# Minibinder designs against the bacteriophage Rz lysis protein

The target was the bacteriophage Rz lysis protein from Methylobacterium.

Target sequence: MNAIEIASLLRDYGPWGMIGMLCLVVVYLHKLVQSCQEARVSDAKVNTSALERQASTNIETAAGLNAIREGQTEVLRMLAVTQREIESGDERVHDKLNAIQGRVDTICRGGVR

Starting binder: PSEMEEKIAIARFAQSLAISVIEAFRERLRREGGSSSREERRREFELLKSPLLLLNIAITILVS

All structures and binding outcomes described here were computed predictions, not measurements.

## Glutamate 3 to alanine, methionine 4 to leucine, isoleucine 22 to phenylalanine, arginine 28 to lysine

Predicted affinity declined from that of the starting binder, the first running best. In the binder's first helix, Ile22 had rested against target Met78 and Leu79, and Arg28 against target Pro15, while Glu3 and Met4 were peripheral. Phenylalanine may have crowded its site, but the design could not be placed reliably enough to tell.

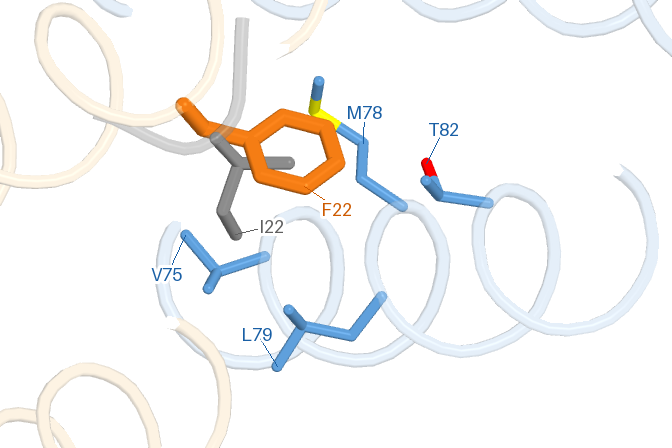
Isoleucine 22 to phenylalanine near target Met78 and Leu79, with the old side chain gray, the new one orange and target residues blue. Here and below, any dashes link polar atoms that lie close in one sampled model; the text follows the consensus of the predictions, so the two can differ.

## Glutamine 15 to phenylalanine, leucine 48 to phenylalanine, leucine 52 to valine

According to the model, these replacements likely diminished binding. Binder Gln15 had hydrogen-bonded to the backbone of target Ile68, which a phenylalanine side chain cannot do. In the binder's second helix, both leucines had met target Leu22. No dependable structure emerged to show which change mattered.

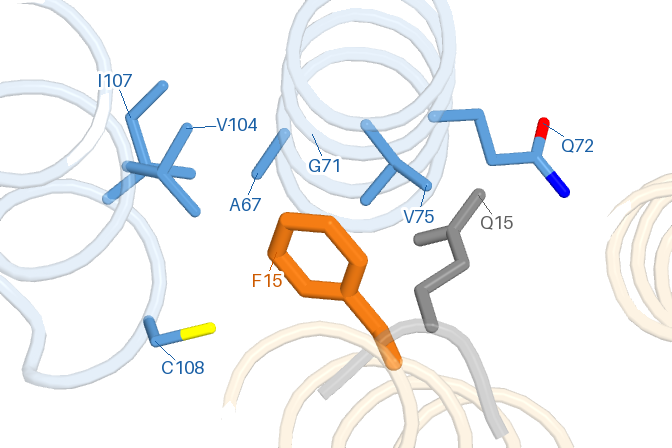
Glutamine 15 to phenylalanine, with target Ala67, Gly71 and Gln72.

## Leucine 17 to methionine, leucine 29 to isoleucine, leucine 48 to glutamate, isoleucine 59 to valine

This design lost predicted affinity, and its position on the target was uncertain. Binder Leu17, Leu29 and Leu48 had covered target Val25, Ile86 and Leu22 respectively, while Ile59 made little contact. Burying a charged glutamate against leucine was a plausible cost, though it was not tested alone.

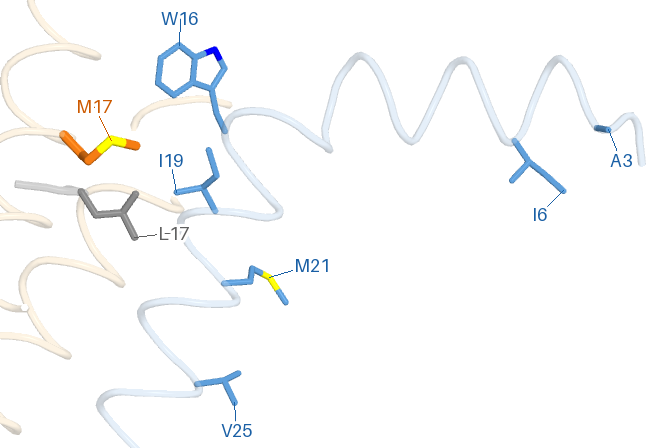
Leucine 17 to methionine, with target Met21 and Val25.

## Isoleucine 8 to methionine, lysine 49 to arginine, isoleucine 59 to lysine

With these replacements, modelled binding appeared greatly diminished. Binder Ile8 had nestled among target Thr61, Gly64, Leu65 and Ile68, and binder Lys49 had hydrogen-bonded to target Gln83. The new Lys59 may have brought charge too near hydrophobic target Leu29 and Ile68, but no trustworthy complex was available to check.

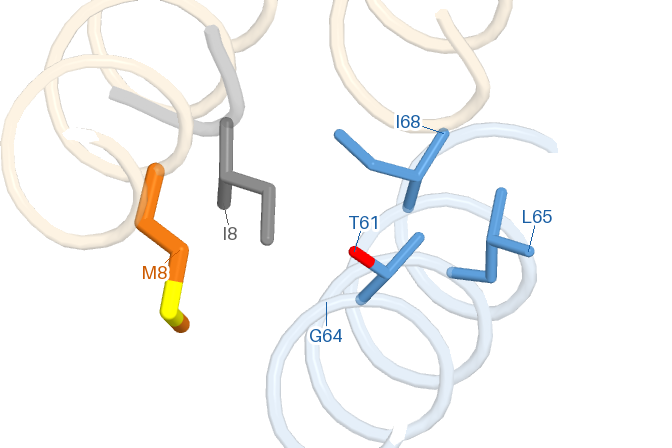
Isoleucine 8 to methionine, with target Thr61, Leu65 and Ile68.

## Glutamine 15 to valine, leucine 48 to tyrosine, leucine 52 to methionine

This design was predicted to associate less readily than the running best. Valine, like phenylalanine, could not supply the side-chain hydrogen bond to target Ile68. However, both leucines facing target Leu22 had again changed too, and the binder's placement was unresolved.

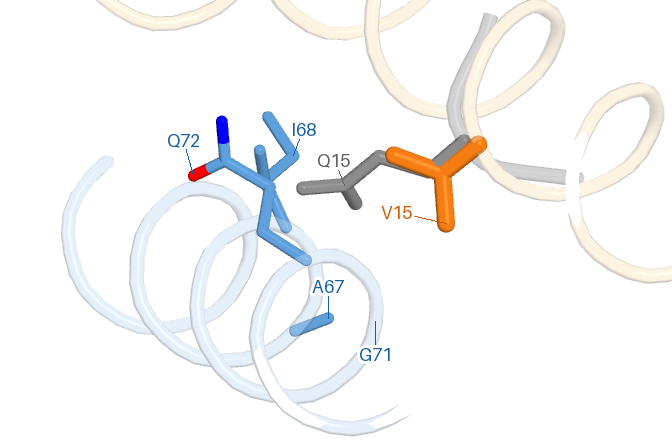
Glutamine 15 to valine, with target Ile68 and Gly71.

## Leucine 47 to phenylalanine, leucine 53 to glutamine, leucine 55 to valine

Built from the running best, this design was computed to be neither stronger nor weaker. Binder Phe47 reached target Ile19 more fully, whereas the shorter Val55 drew back from target Val26 and Leu29. Binder position 53 stayed marginal. The gain and loss may have cancelled, and the starting binder was retained.

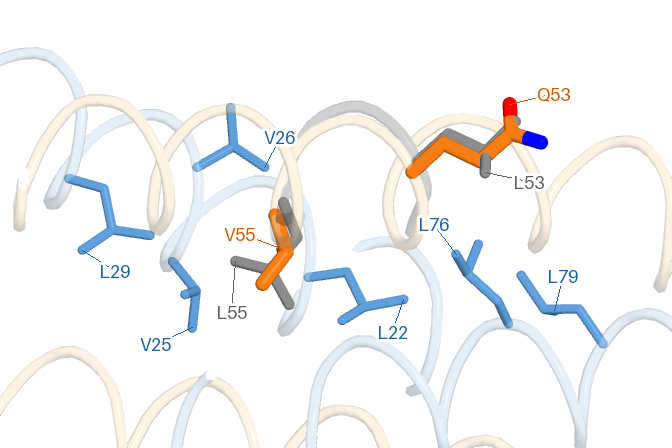
Leucine 55 to valine and leucine 53 to glutamine, with target Val26, Leu29 and Leu79.

## Glutamate 23 to proline, arginine 28 to tyrosine, glutamate 44 to threonine, alanine 58 to leucine

Predicted affinity improved over the running best, and all four replacements were carried forward. Binder Ala58 had reached only target Leu29; leucine also covered target Val26 and His30. Binder Pro23 still met target Met78, and binder Tyr28 and Thr44 still met target Pro15. Both the wider coverage and the removal of charges beside nonpolar surface could have helped.

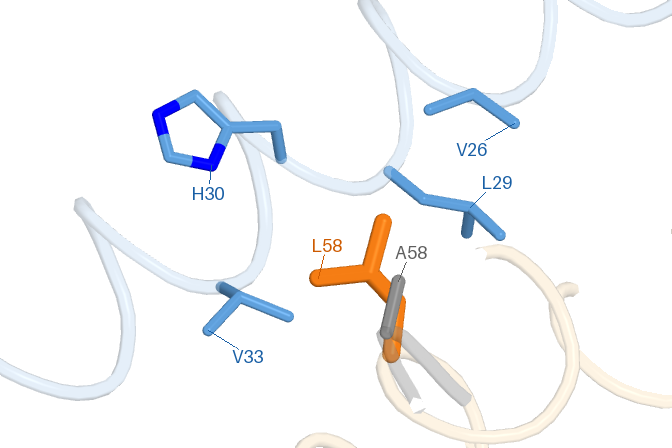
Alanine 58 to leucine, with target Val26, Leu29 and His30.

## Tyrosine 28 to arginine, leucine 62 to isoleucine

The model indicated that this pair likely weakened binding. The restored binder Arg28 still touched target Pro15. Binder Ile62 kept target Val33 but traded target Leu32 for Leu29, with which binder Leu55 lost contact. Either the returning charge or isoleucine's different branching might have been responsible.

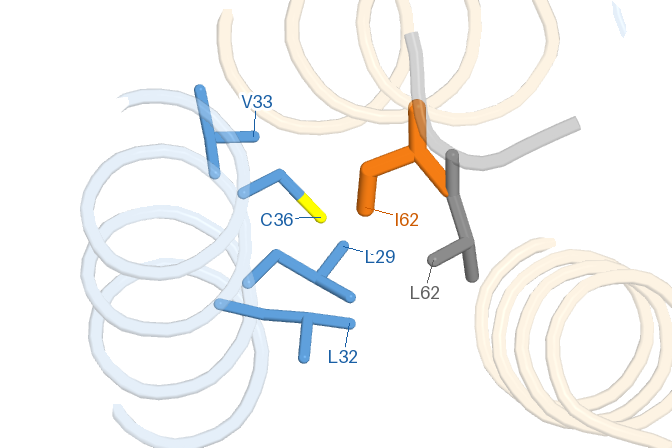
Leucine 62 to isoleucine, with target Leu29, Leu32 and Val33.

## Isoleucine 19 to tyrosine, arginine 38 to lysine

The binder kept about the same predicted affinity, and neither replacement was adopted. Its Tyr19 extended onto target Glu74 and Val75, and its Lys38 formed a salt bridge with target Glu87 where arginine had bonded to the backbone. These added contacts brought no evident benefit.

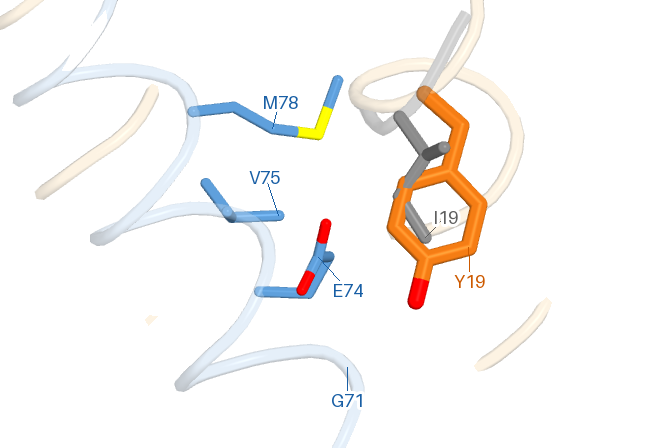
Isoleucine 19 to tyrosine, with target Glu74 and Val75.

## Phenylalanine 13 to serine, serine 36 to isoleucine, phenylalanine 45 to tyrosine, proline 51 to alanine

Computed binding appeared enhanced, making this the running best. Binder Tyr45 preserved the ring's contacts with target Leu79, Thr82, Gln83 and Ile86 and added a hydrogen bond to the backbone of that leucine. Binder Ala51 touched target Leu22 less than proline had, but may have steadied the second helix. Binder positions 13 and 36 made no lasting contact. No single replacement could be credited.

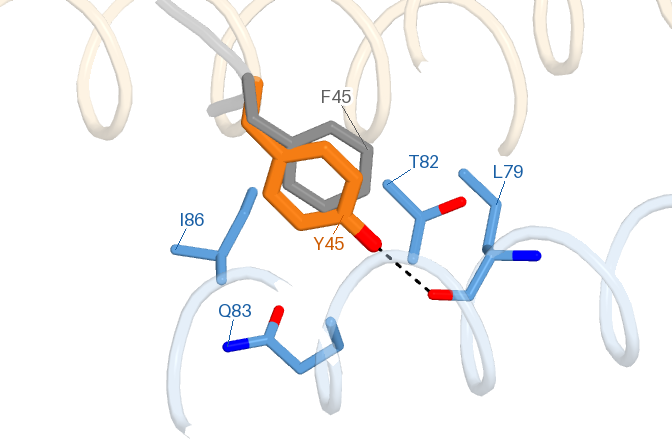
Phenylalanine 45 to tyrosine, with target Leu79, Gln83 and Ile86.

## Serine 2 to asparagine, leucine 47 to alanine

This design was expected to associate about as readily as the running best and was not kept. Binder position 2 remained outside the interface. Binder Ala47 retained target Trp16 and also met target Ile19, suggesting that leucine's bulk was dispensable there.

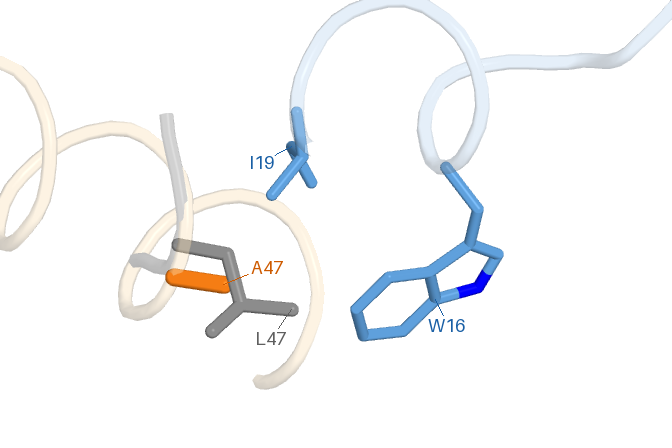
Leucine 47 to alanine, with target Trp16 and Ile19.

## Glutamate 5 to histidine, valine 21 to leucine

Compared with the running best, this was predicted to be the weaker binder. Its His5 removed a like-charge pairing with target Glu60, and its Leu21 kept valine's partners, target Met18 and Leu22. However, binder Leu17 lost target Leu22, and binder Leu48 lost target Ile19. The larger Leu21 may have displaced its neighbours.

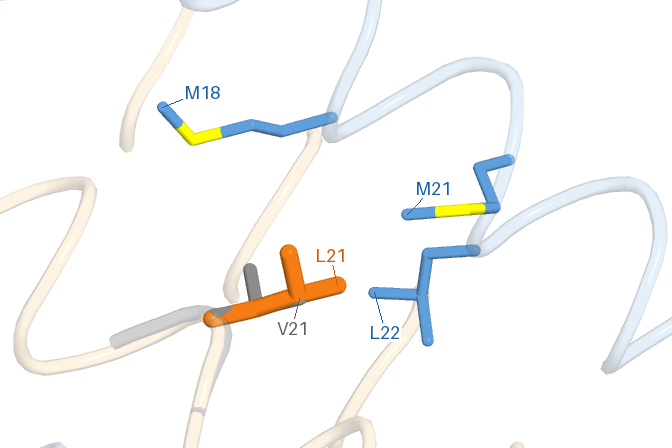
Valine 21 to leucine, with target Met18 and Leu22.

## Leucine 47 to alanine, leucine 52 to alanine, leucine 54 to serine

Predicted affinity rose, and all three replacements entered the running best. Binder Ala52 kept target Leu79 but released target Leu22, and binder Ser54 only grazed target Val26. Elsewhere, binder Tyr45 gained a hydrogen bond to target Gln83, while binder Leu53 and Leu58 reached target Leu79 and Val33 respectively.

Smaller side chains may have let the helix settle better. Since Ala47 had appeared in a neutral design, the benefit probably involved the other replacements.

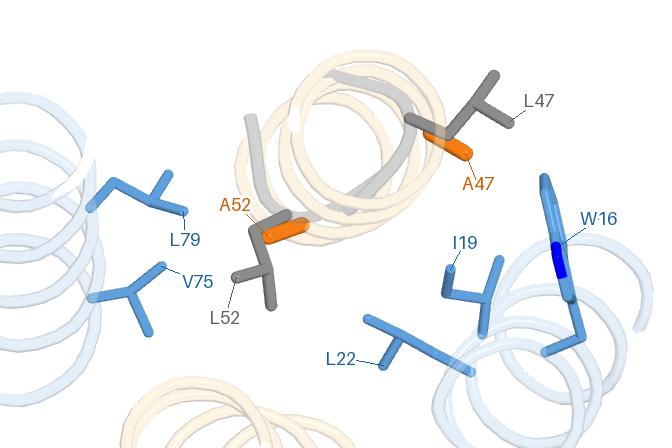
Leucines 52 and 47 to alanine, with target Trp16, Ile19 and Leu79.

## Isoleucine 10 to valine, isoleucine 22 to valine, leucine 55 to glutamine, valine 63 to methionine

By the model's account, these replacements likely had no net effect, and none was kept. Binder Val10 added target Tyr28 and binder Met63 added target Ile68. Those gains perhaps offset binder Val22 losing target Leu79 and binder Gln55 losing target Val26.

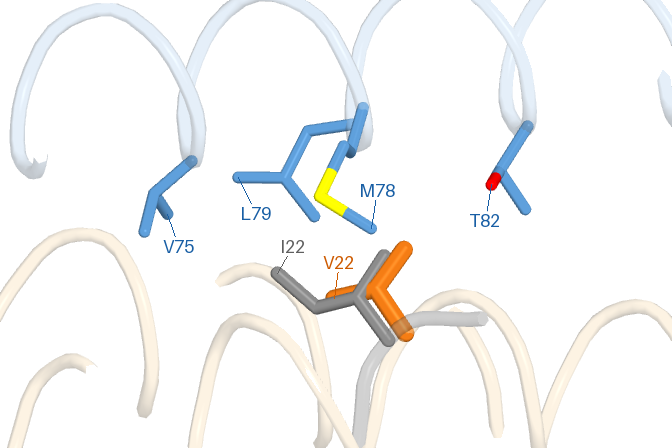
Isoleucine 22 to valine, with target Met78 and Leu79.

## Proline 1 to serine, isoleucine 61 to arginine

This design gained predicted affinity and became the running best. Binder Ser1 merely brushed target Thr57, and binder Arg61 kept target Val33 while losing target Gln37. These local contacts did not explain the gain. Farther away, binder Arg26 acquired a hydrogen bond to target Thr82, and binder Ser54 settled against target Val26.

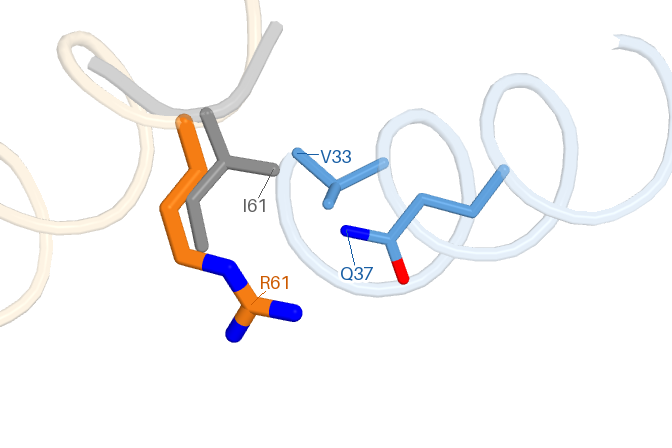
Isoleucine 61 to arginine, with target Val33 and Gln37.

## Alanine 18 to methionine, isoleucine 22 to tryptophan, tyrosine 28 to tryptophan, threonine 60 to proline

Modelled binding appeared sharply reduced, although binder Met18, Trp22 and Trp28 each enlarged their contacts. Binder Pro60 lacked threonine's hydrogen bond to target Gln72 and may have strained the helix. Binder Arg26 also lost its bond to target Thr82, possibly because the new Trp22 pressed on that residue.

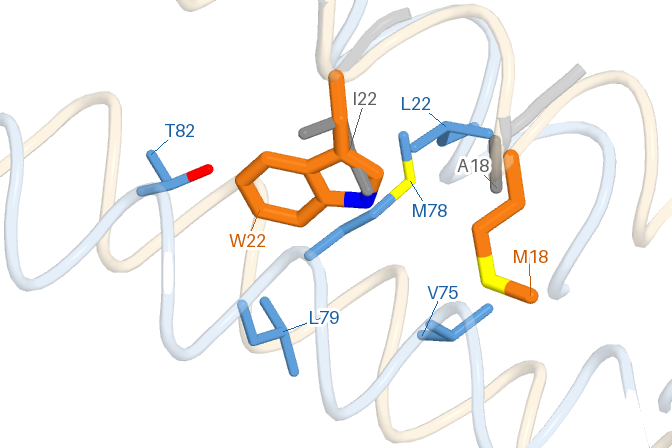
Isoleucine 22 to tryptophan and alanine 18 to methionine, with target Val75, Met78 and Thr82.

## Isoleucine 8 to arginine, arginine 26 to glutamate, tyrosine 28 to arginine, alanine 52 to histidine

This design was predicted to associate far less readily than the running best, and it found no convincing placement. Reversing the charge of binder Arg26 presumably turned its salt bridge with target Glu85 into repulsion. The other replacements put charged or polar groups where the binder had faced target Leu65, Pro15 and Leu79, so any could have contributed.

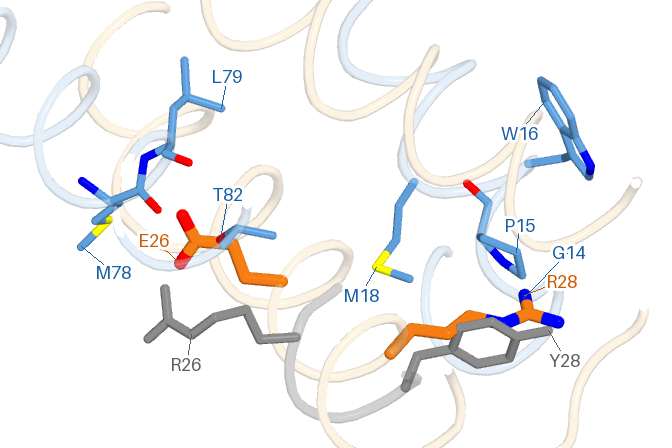
Arginine 26 to glutamate and tyrosine 28 to arginine, overlaid on the earlier design's pose, with target Pro15 and Thr82.

## The overall best design and what the predictions favored

The best design emerged with proline 1 to serine and isoleucine 61 to arginine, and was predicted to bind far better than the start. It also carried Ser13, Pro23, Tyr28, Ile36, Thr44, Tyr45, Ala47, Ala51, Ala52, Ser54 and Leu58.

Final binder: SSEMEEKIAIARSAQSLAISVIPAFREYLRREGGSISREERRRTYEALKSAALSLNILITRLVS

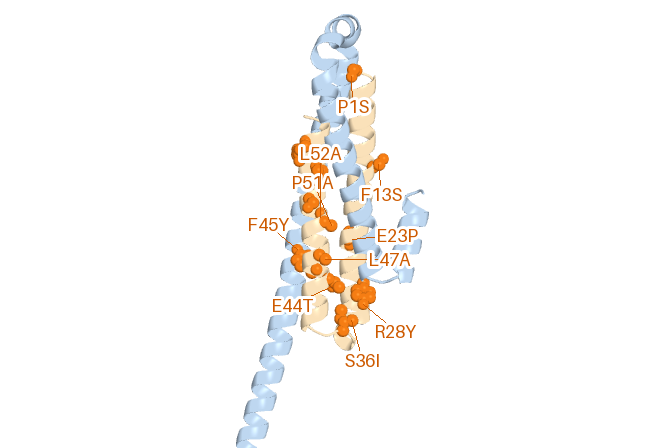
The final complex, with the target pale blue, the binder pale orange and side chains differing from the start as orange spheres.

The predictions favored hydrophobic coverage of the target's helices: binder Ile8 against target Leu65 and Ile68, binder Val21 against target Met18, binder Ile22 against target Met78 and Leu79, and binder leucines 48, 58 and 62 along the target from Ile19 to Val33. Tyrosine suited binder positions 28 and 45, and small residues suited 47, 51, 52 and 54. Hydrogen bonds from binder Gln15, Tyr45, Asn56 and Thr60 accompanied this packing, as did salt bridges from binder Arg26 to target Glu85 and from binder Arg38 and Arg41 to target Asp90.

Because replacements came in groups, the cautions remained inferences. The predictions disfavored designs with extra bulk at binder positions 21 or 22, charge at 8, 48 or 59, charge reversal at 26, or loss of hydrogen bonding at 15 or 60.